# Designing an antibody Fv against a Bacillales thioesterase

The target is a thioesterase from Bacillales: MFTKQINVRFSECDGLGHVNNTTYYVYMEEARVDLFSLFIPTLDLNEWNLIVASTRCDYLRQVTFAETITVYTWLSRIGSSSMMIEHALQNADGLWVARGQAVMISYDYKDQQATPITADVREILSKHMSAPDGVPDIR

The starting Fv, with each chain numbered sequentially: VH: EVQLVQSGAEVKKPGSSVKVSCKASGYTFDWYYMHWVRQAPGQGLEWIGEILPVVDATNYNQKFKDRATLTVDKSTSTAYMELSSLRSEDTAVYYCARDGTSTSPGGYFAIWGQGTLVTVSS VL: DIQMTQSPSSVSASVGDRVTITCKASQGVSNLYAWYQQKPGKSPKLLIYAGNNLQSGVPSRFSDSGSGTDFTLTISSLQPEDFATYFCQQFYGSTLTFGGGTKVEIK

Folding the sequences together gives this model.
Amino acid sequence: MFTKQINVRFSECDGLGHVNNTTYYVYMEEARVDLFSLFIPTLDLNEWNLIVASTRCDYLRQVTFAETITVYTWLSRIGSSSMMIEHALQNADGLWVARGQAVMISYDYKDQQATPITADVREILSKHMSAPDGVPDIR
Amino acid sequence: EVQLVQSGAEVKKPGSSVKVSCKASGYTFDWYYMHWVRQAPGQGLEWIGEILPVVDATNYNQKFKDRATLTVDKSTSTAYMELSSLRSEDTAVYYCARDGTSTSPGGYFAIWGQGTLVTVSS
Amino acid sequence: DIQMTQSPSSVSASVGDRVTITCKASQGVSNLYAWYQQKPGKSPKLLIYAGNNLQSGVPSRFSDSGSGTDFTLTISSLQPEDFATYFCQQFYGSTLTFGGGTKVEIK
């Protein structure tokens, strides 16, 4: 699995002092950057070969300004060209605050079609298919 | 509880097609891969393919690629497997199976439909 | 495609016996494999997944050892309900493949 620490910023909170629901998608996207680099080592947008086709998020606990959140990212399935990406967000007290999923597709923008995940990338991804202990299920 | 309920047994003639349904309940249908596996009488298990309903992404065993079609109806949480140009060796029990939980690697099947016997005979 | 070679094809055993079933993958699959039990007229039942993970409700007499290419399912003390056919399956590749099965019969 991959991990990413996020420090909650003042501007990310709504008028009630809690992280806005849409901001959780930004946290999950930021947490996918290490995964992106396996496909595009330079992260060069001209070489981009991934589409995020769908995402979802379940909100479990509120998060406030100045909290530190750890985003855990792993894969639950690696298909021919598609991948199911899992996210779980944990606060500093070890409590789960959000749970998310993303569908990512290996893609050729020039030819406008899905492409097979290469054997080298598949081998690396296969080492990131375990969740952290105690993660809530998606329902 | 998570359940997969399949359509009833079918008897088909060689050269025809069959479409087996699998009605899912008890989970978020769109976000789990649905798999199809068959078993000829007295034989082992053979994976046909998979579909991810949220984006209609499919992946087929090459053996079936030209004859099998996997589809879903997300509004009814129902998956379909269609097999065309049937032959006597396609006589088998056809299973749908849901992918594993999101907290562990997927590609194994804890949840199976009851199976649908398809008999191909003249 | 990754071939799964399962042996033996059948074994005759008595209640209380230790039974071992082996599976060999044509290439490394890490711990991305599973074991199933199937009784006549029933859907397969998951026993073990992703190495040593025992599925909920499966008795502790079932265990797995190995990784990479060679895996062994062990039934430490065979019970009457364990007479069935057993399959291994890999889920490392994009094409999922099963072993040929091992029928465990009463002697």

All structures and binding outcomes here are computational predictions, and none comes from an assay.

Round 1. Heavy-chain Leu52, in CDR-H2, rests against the target's Met84 and Val103. What does Leu52→Trp do? Prediction: The substitution is predicted to diminish binding sharply, so the starting design remains the current lead. No reliable binding pose emerges, perhaps because an indole is too bulky for this hydrophobic spot.

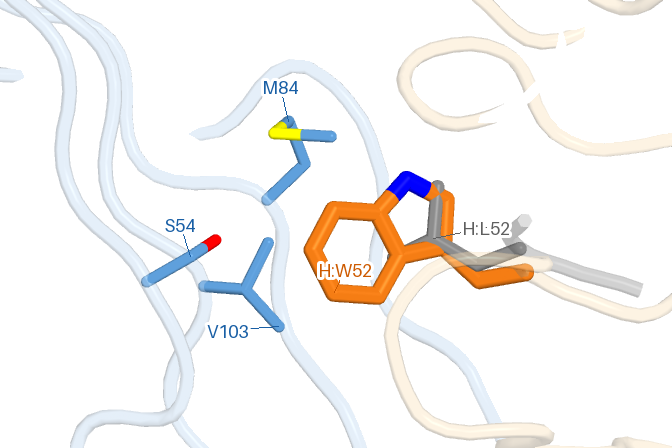
Heavy-chain Leu52→Trp, with the old side chain in gray, the new one in orange, and target Ser54, Met84 and Val103 in blue. In every panel, a dashed line is a polar contact in that particular model; the text follows the consensus of the predictions, so the two can differ.

Round 2. Light-chain Ser30, in CDR-L1, has no consistent contact with the target. Does Ser30→Asn make a difference? Prediction: It is predicted to boost binding, and this variant becomes the current lead. Asn30 hydrogen-bonds to Ser126 on a target helix, suggesting that the longer amide spans a gap serine cannot. The gain comes even though heavy-chain Val55 loses contact with target Val103, and heavy-chain Ser102 with target Glu86.

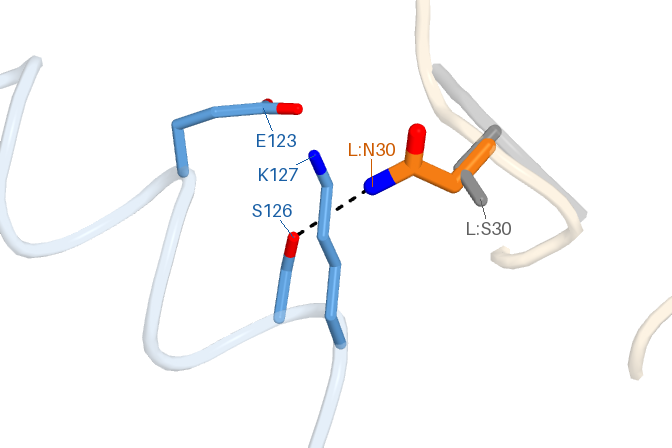
Light-chain Ser30→Asn beside target Glu123, Ser126 and Lys127.

Round 3. Heavy-chain Trp31, in CDR-H1, lies across the target's strands at Ser54, Thr55, Arg56, Met84, Gln101, Ala102 and Val103. How does Trp31→Phe fare? Prediction: Phenylalanine is predicted to diminish binding greatly and is not kept. It retains much of the footprint but misses target Thr55 and Ala102, while heavy-chain Tyr32 parts from target Ile138. The smaller ring probably covers too little of this broad surface.

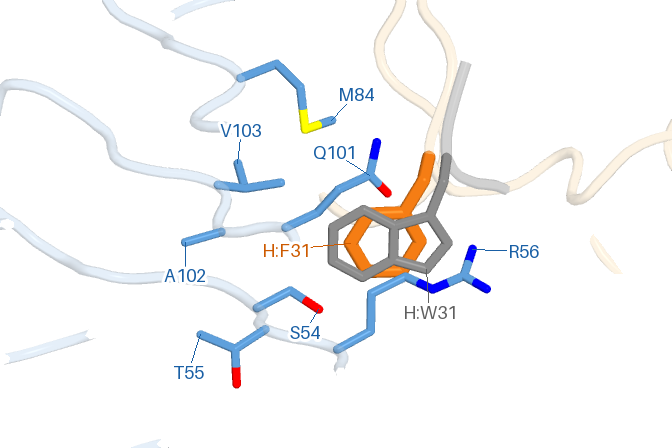
Heavy-chain Trp31→Phe with target residues including Thr55, Arg56, Met84 and Ala102.

Round 4. Heavy-chain Tyr33, in CDR-H1, leans on target Arg77 and hydrogen-bonds to target Ser82. What follows from Tyr33→Arg? Prediction: The current lead stands, as arginine is predicted to diminish binding severely. The variant cannot be placed with confidence. It plausibly suffers both from losing the ring and from bringing a positive charge next to the target's Arg77.

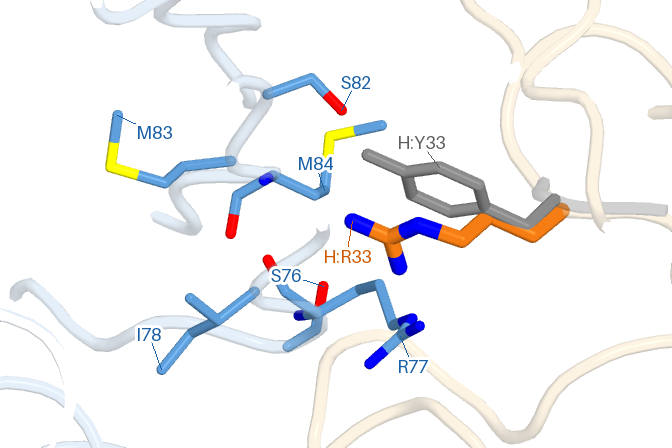
Heavy-chain Tyr33→Arg, overlaid on the earlier design's pose, near target Arg77, Ser82 and Met84.

Round 5. Light-chain Tyr92, in CDR-L3, lies along the target helix at Arg122, Glu123 and Ser126, with a hydrogen bond to Glu123. What about Tyr92→His? Prediction: This change is predicted to diminish binding, so tyrosine stays. Histidine preserves the hydrogen bond but loses the packing, which implies that the larger ring's surface matters here.

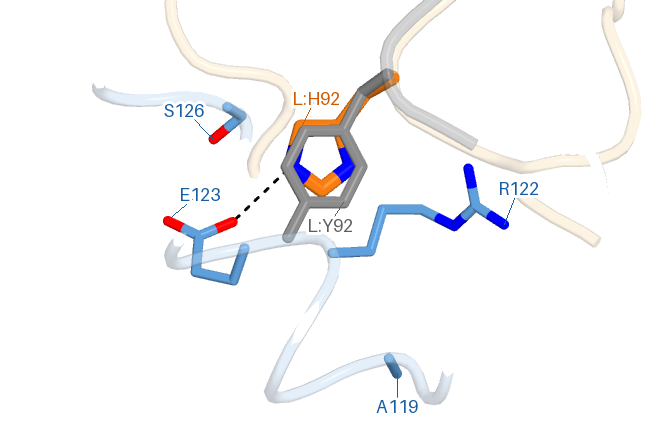
Light-chain Tyr92→His alongside target Arg122, Glu123 and Ser126.

Round 6. Heavy-chain Thr28, in CDR-H1, hydrogen-bonds to the backbone of the target's C-terminal Arg139. What is the effect of Thr28→Ile? Prediction: Binding is predicted to stay about level, and the substitution is not carried forward. Isoleucine trades the bond for packing against Arg139. Meanwhile, heavy-chain Tyr32 gains a hydrogen bond to that backbone, and heavy-chain Ser102 to target Asp137, so gains and losses may cancel.

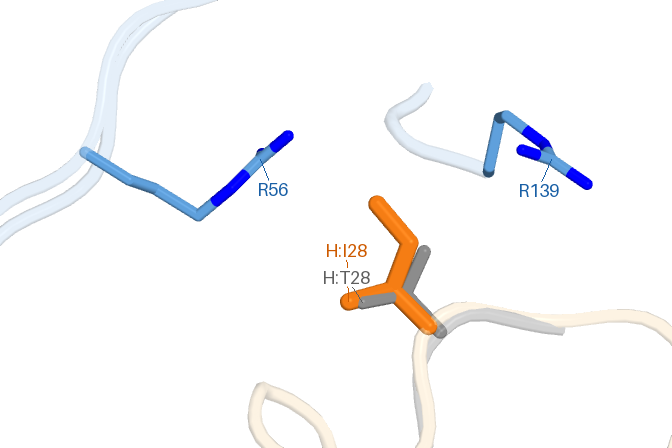
Heavy-chain Thr28→Ile near target Arg56 and Arg139.

Round 7. Light-chain Gly93, in CDR-L3, only grazes target Arg77, Ile78 and Arg122. What happens with Gly93→Ile? Prediction: Isoleucine is predicted to diminish binding steeply and is dropped. It merely brushes the same arginines, so the contacts do not explain the loss. The loop may need glycine's small size or backbone freedom.

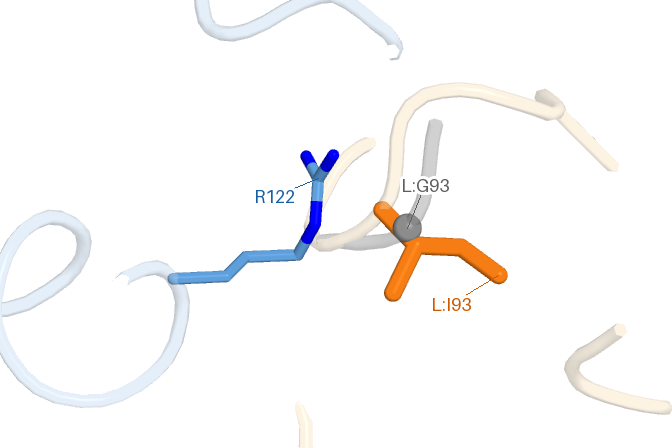
Light-chain Gly93→Ile next to target Arg122.

Round 8. Heavy-chain Leu52 still sits against target Met84 and Val103. How does Leu52→Tyr compare? Prediction: Tyrosine is predicted to diminish binding by a wide margin, so leucine remains. As with tryptophan, no dependable pose is found. Together these results suggest a snug site that accepts a branched aliphatic side chain but not a large, rigid ring.

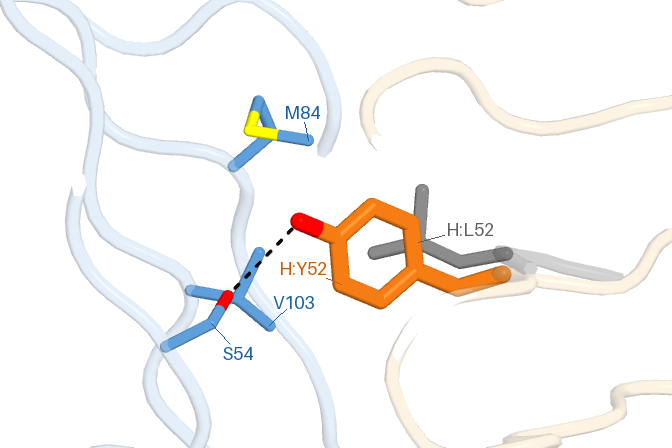
Heavy-chain Leu52→Tyr with target Ser54, Met84 and Val103.

Round 9. Heavy-chain Ala57, in CDR-H2, hardly reaches target Ser82. What comes of Ala57→Leu? Prediction: Leucine is predicted to boost binding and joins light-chain Asn30 in the current lead. It settles against Ser82, probably filling space that alanine's methyl leaves empty. Elsewhere, light-chain Tyr92 gains a backbone hydrogen bond to target Arg122.

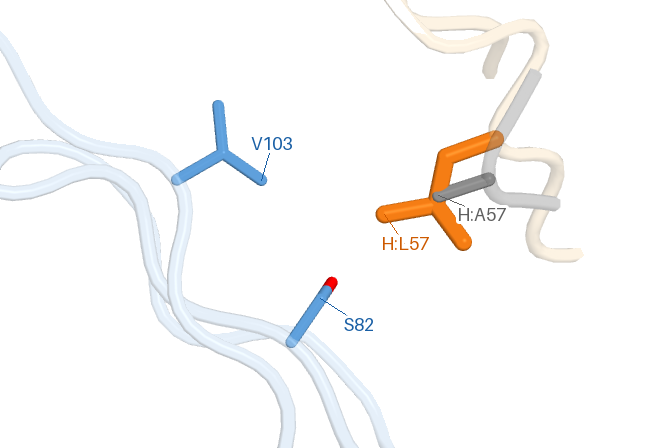
Heavy-chain Ala57→Leu beside target Ser82 and Val103.

Round 10. Light-chain Ser94, in CDR-L3, meets the target loop at Gly79 and Ser80, and its backbone hydrogen-bonds to target Arg77. Does Ser94→Tyr change things? Prediction: The substitution is predicted to diminish binding and is set aside. Tyrosine keeps those interactions and also reaches target Arg122, so the contacts offer no clear explanation. Fitting a large ring here may cost more than it returns.

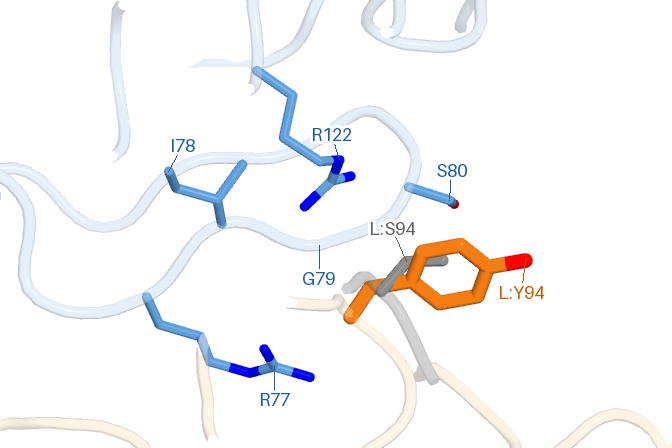
Light-chain Ser94→Tyr among target Arg77, Gly79, Ser80 and Arg122.

Round 11. Heavy-chain Gly106, in CDR-H3, makes glancing contact with target Ser76. What does Gly106→Pro bring? Prediction: Glycine stays, because proline is predicted to diminish binding. Its ring does press against target Ser76 and Met129. However, proline also restricts the backbone and removes its NH, which may outweigh the added packing.

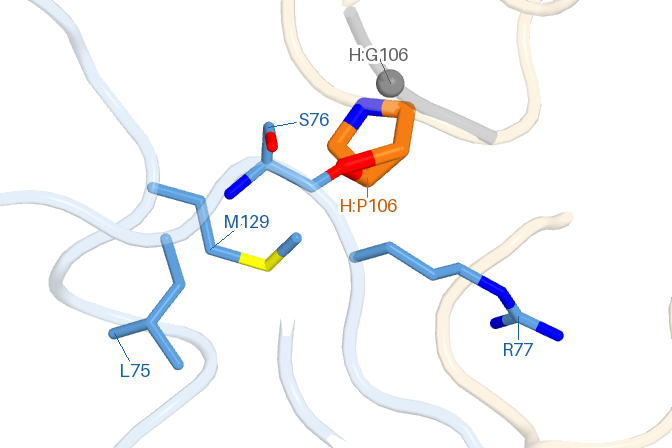
Heavy-chain Gly106→Pro near target Ser76, Arg77 and Met129.

Round 12. Heavy-chain Thr28 still hydrogen-bonds to the backbone of target Arg139. How does Thr28→Asn play out? Prediction: Asparagine is predicted to boost binding and enters the current lead. It keeps the bond and also nestles against Arg139. Threonine offers the bond and isoleucine the packing, so combining them is the likely advantage.

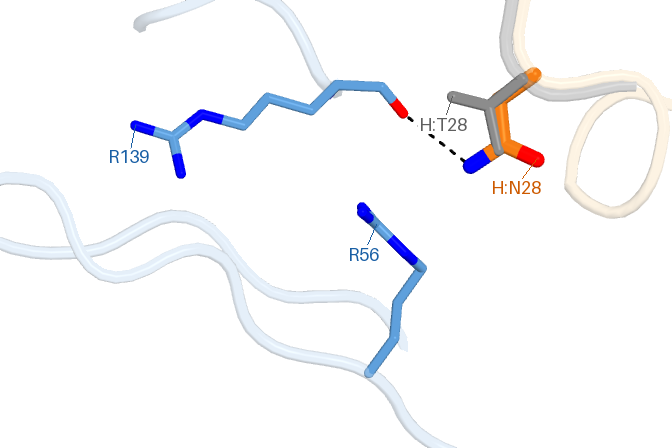
Heavy-chain Thr28→Asn with target Arg56 and Arg139.

Round 13. Light-chain Leu96, in CDR-L3, lies against target Arg77. What results from Leu96→Glu? Prediction: Glutamate is predicted to diminish binding and is not adopted. It forms a salt bridge with Arg77, but light-chain Ser94 loses its hold on target Arg77 and Gly79, and light-chain Leu32 on target Ser126, although some heavy-chain contacts appear. Heavy-chain Glu50 already pairs with this arginine, so another acid may not repay the cost of shedding its water.

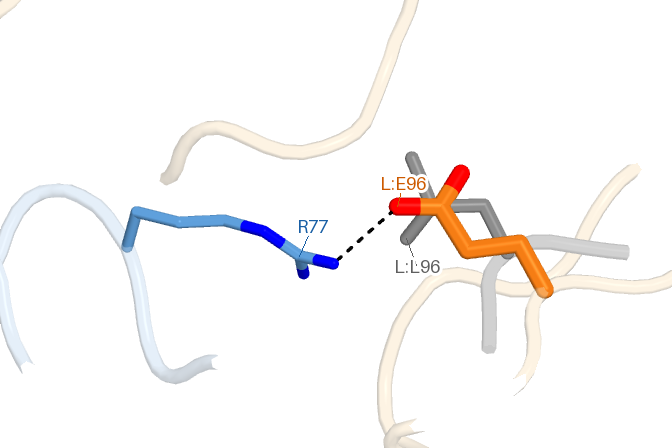
Light-chain Leu96→Glu beside target Arg77.

Round 14. In the current lead, heavy-chain Trp31 covers target Ser54, Thr55, Arg56, Met84, Gln101 and Val103. What does Trp31→Phe do in this newer background? Prediction: Once again it is predicted to diminish binding sharply, and tryptophan is retained. Phenylalanine now touches only Arg56, and heavy-chain Tyr32 again loses target Ile138. The repeat supports the idea that the full indole anchors this loop.

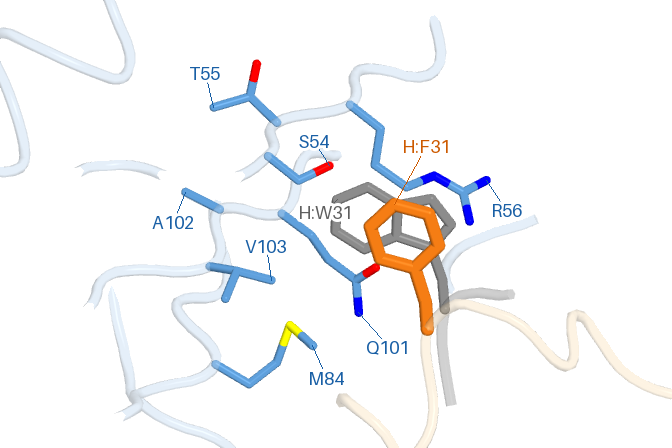
Heavy-chain Trp31→Phe with target residues including Ser54, Arg56, Gln101 and Val103.

Round 15. Light-chain Tyr92 now rests on target Arg122 and Ser126, hydrogen-bonding to target Glu123 and, through its backbone, to Arg122. Where does Tyr92→Trp take the design? Prediction: The swap is predicted to diminish binding, leaving the current lead unchanged. Tryptophan lies along the same helix and bonds to Ser126, but gives up tyrosine's hydrogen bonds. Taken with the histidine result, this suggests that tyrosine balances packing with well-placed polar contacts.

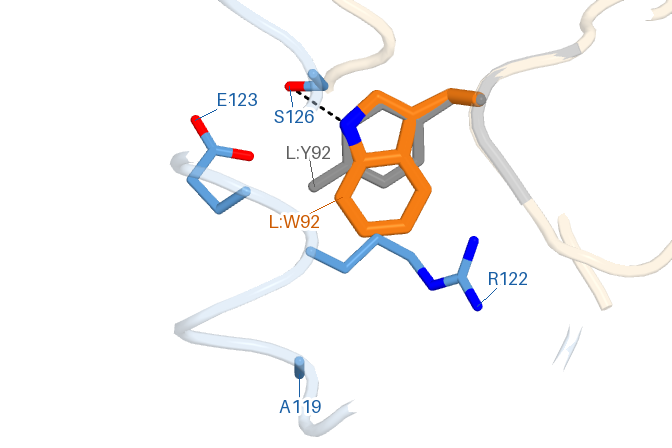
Light-chain Tyr92→Trp alongside target Arg122, Glu123 and Ser126.

The best design overall combines heavy-chain Thr28→Asn/Ala57→Leu with light-chain Ser30→Asn, and is predicted to bind far better than the starting Fv, with a confidently modelled interface: VH: EVQLVQSGAEVKKPGSSVKVSCKASGYNFDWYYMHWVRQAPGQGLEWIGEILPVVDLTNYNQKFKDRATLTVDKSTSTAYMELSSLRSEDTAVYYCARDGTSTSPGGYFAIWGQGTLVTVSS VL: DIQMTQSPSSVSASVGDRVTITCKASQGVNNLYAWYQQKPGKSPKLLIYAGNNLQSGVPSRFSDSGSGTDFTLTISSLQPEDFATYFCQQFYGSTLTFGGGTKVEIK

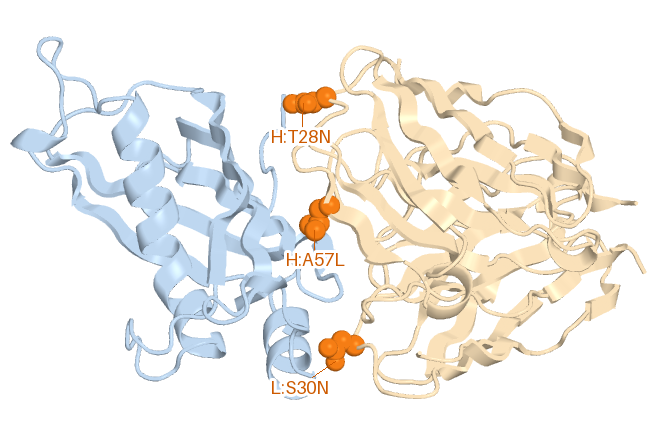
The final complex, with the target in pale blue, the binder in pale orange and the substituted side chains as orange spheres.

So what does this target want from a binder? On its strands, the predictions favor closely fitted hydrophobic side chains: a broad tryptophan at heavy-chain 31, leucine at heavy-chain 52 against target Met84 and Val103, and leucine at heavy-chain 57 against target Ser82. Around target Arg77, they favor heavy-chain Tyr33 and light-chain Leu96 for packing, with heavy-chain Glu50 supplying the countercharge.

Elsewhere, they favor polar side chains with suitable reach. Asparagine at heavy-chain 28 engages target Arg139, asparagine at light-chain 30 finds target Ser126, and tyrosine at light-chain 92 both covers the target helix and bonds to it.

The predictions argue against shrinking heavy-chain Trp31, putting large rings at heavy-chain 52 or light-chain 94, and exchanging the packing around target Arg77 for charges. They also favor keeping light-chain Gly93 over isoleucine and heavy-chain Gly106 over proline. In these models, an added contact seems to help only when the side chain also suits the space and the loop that carries it.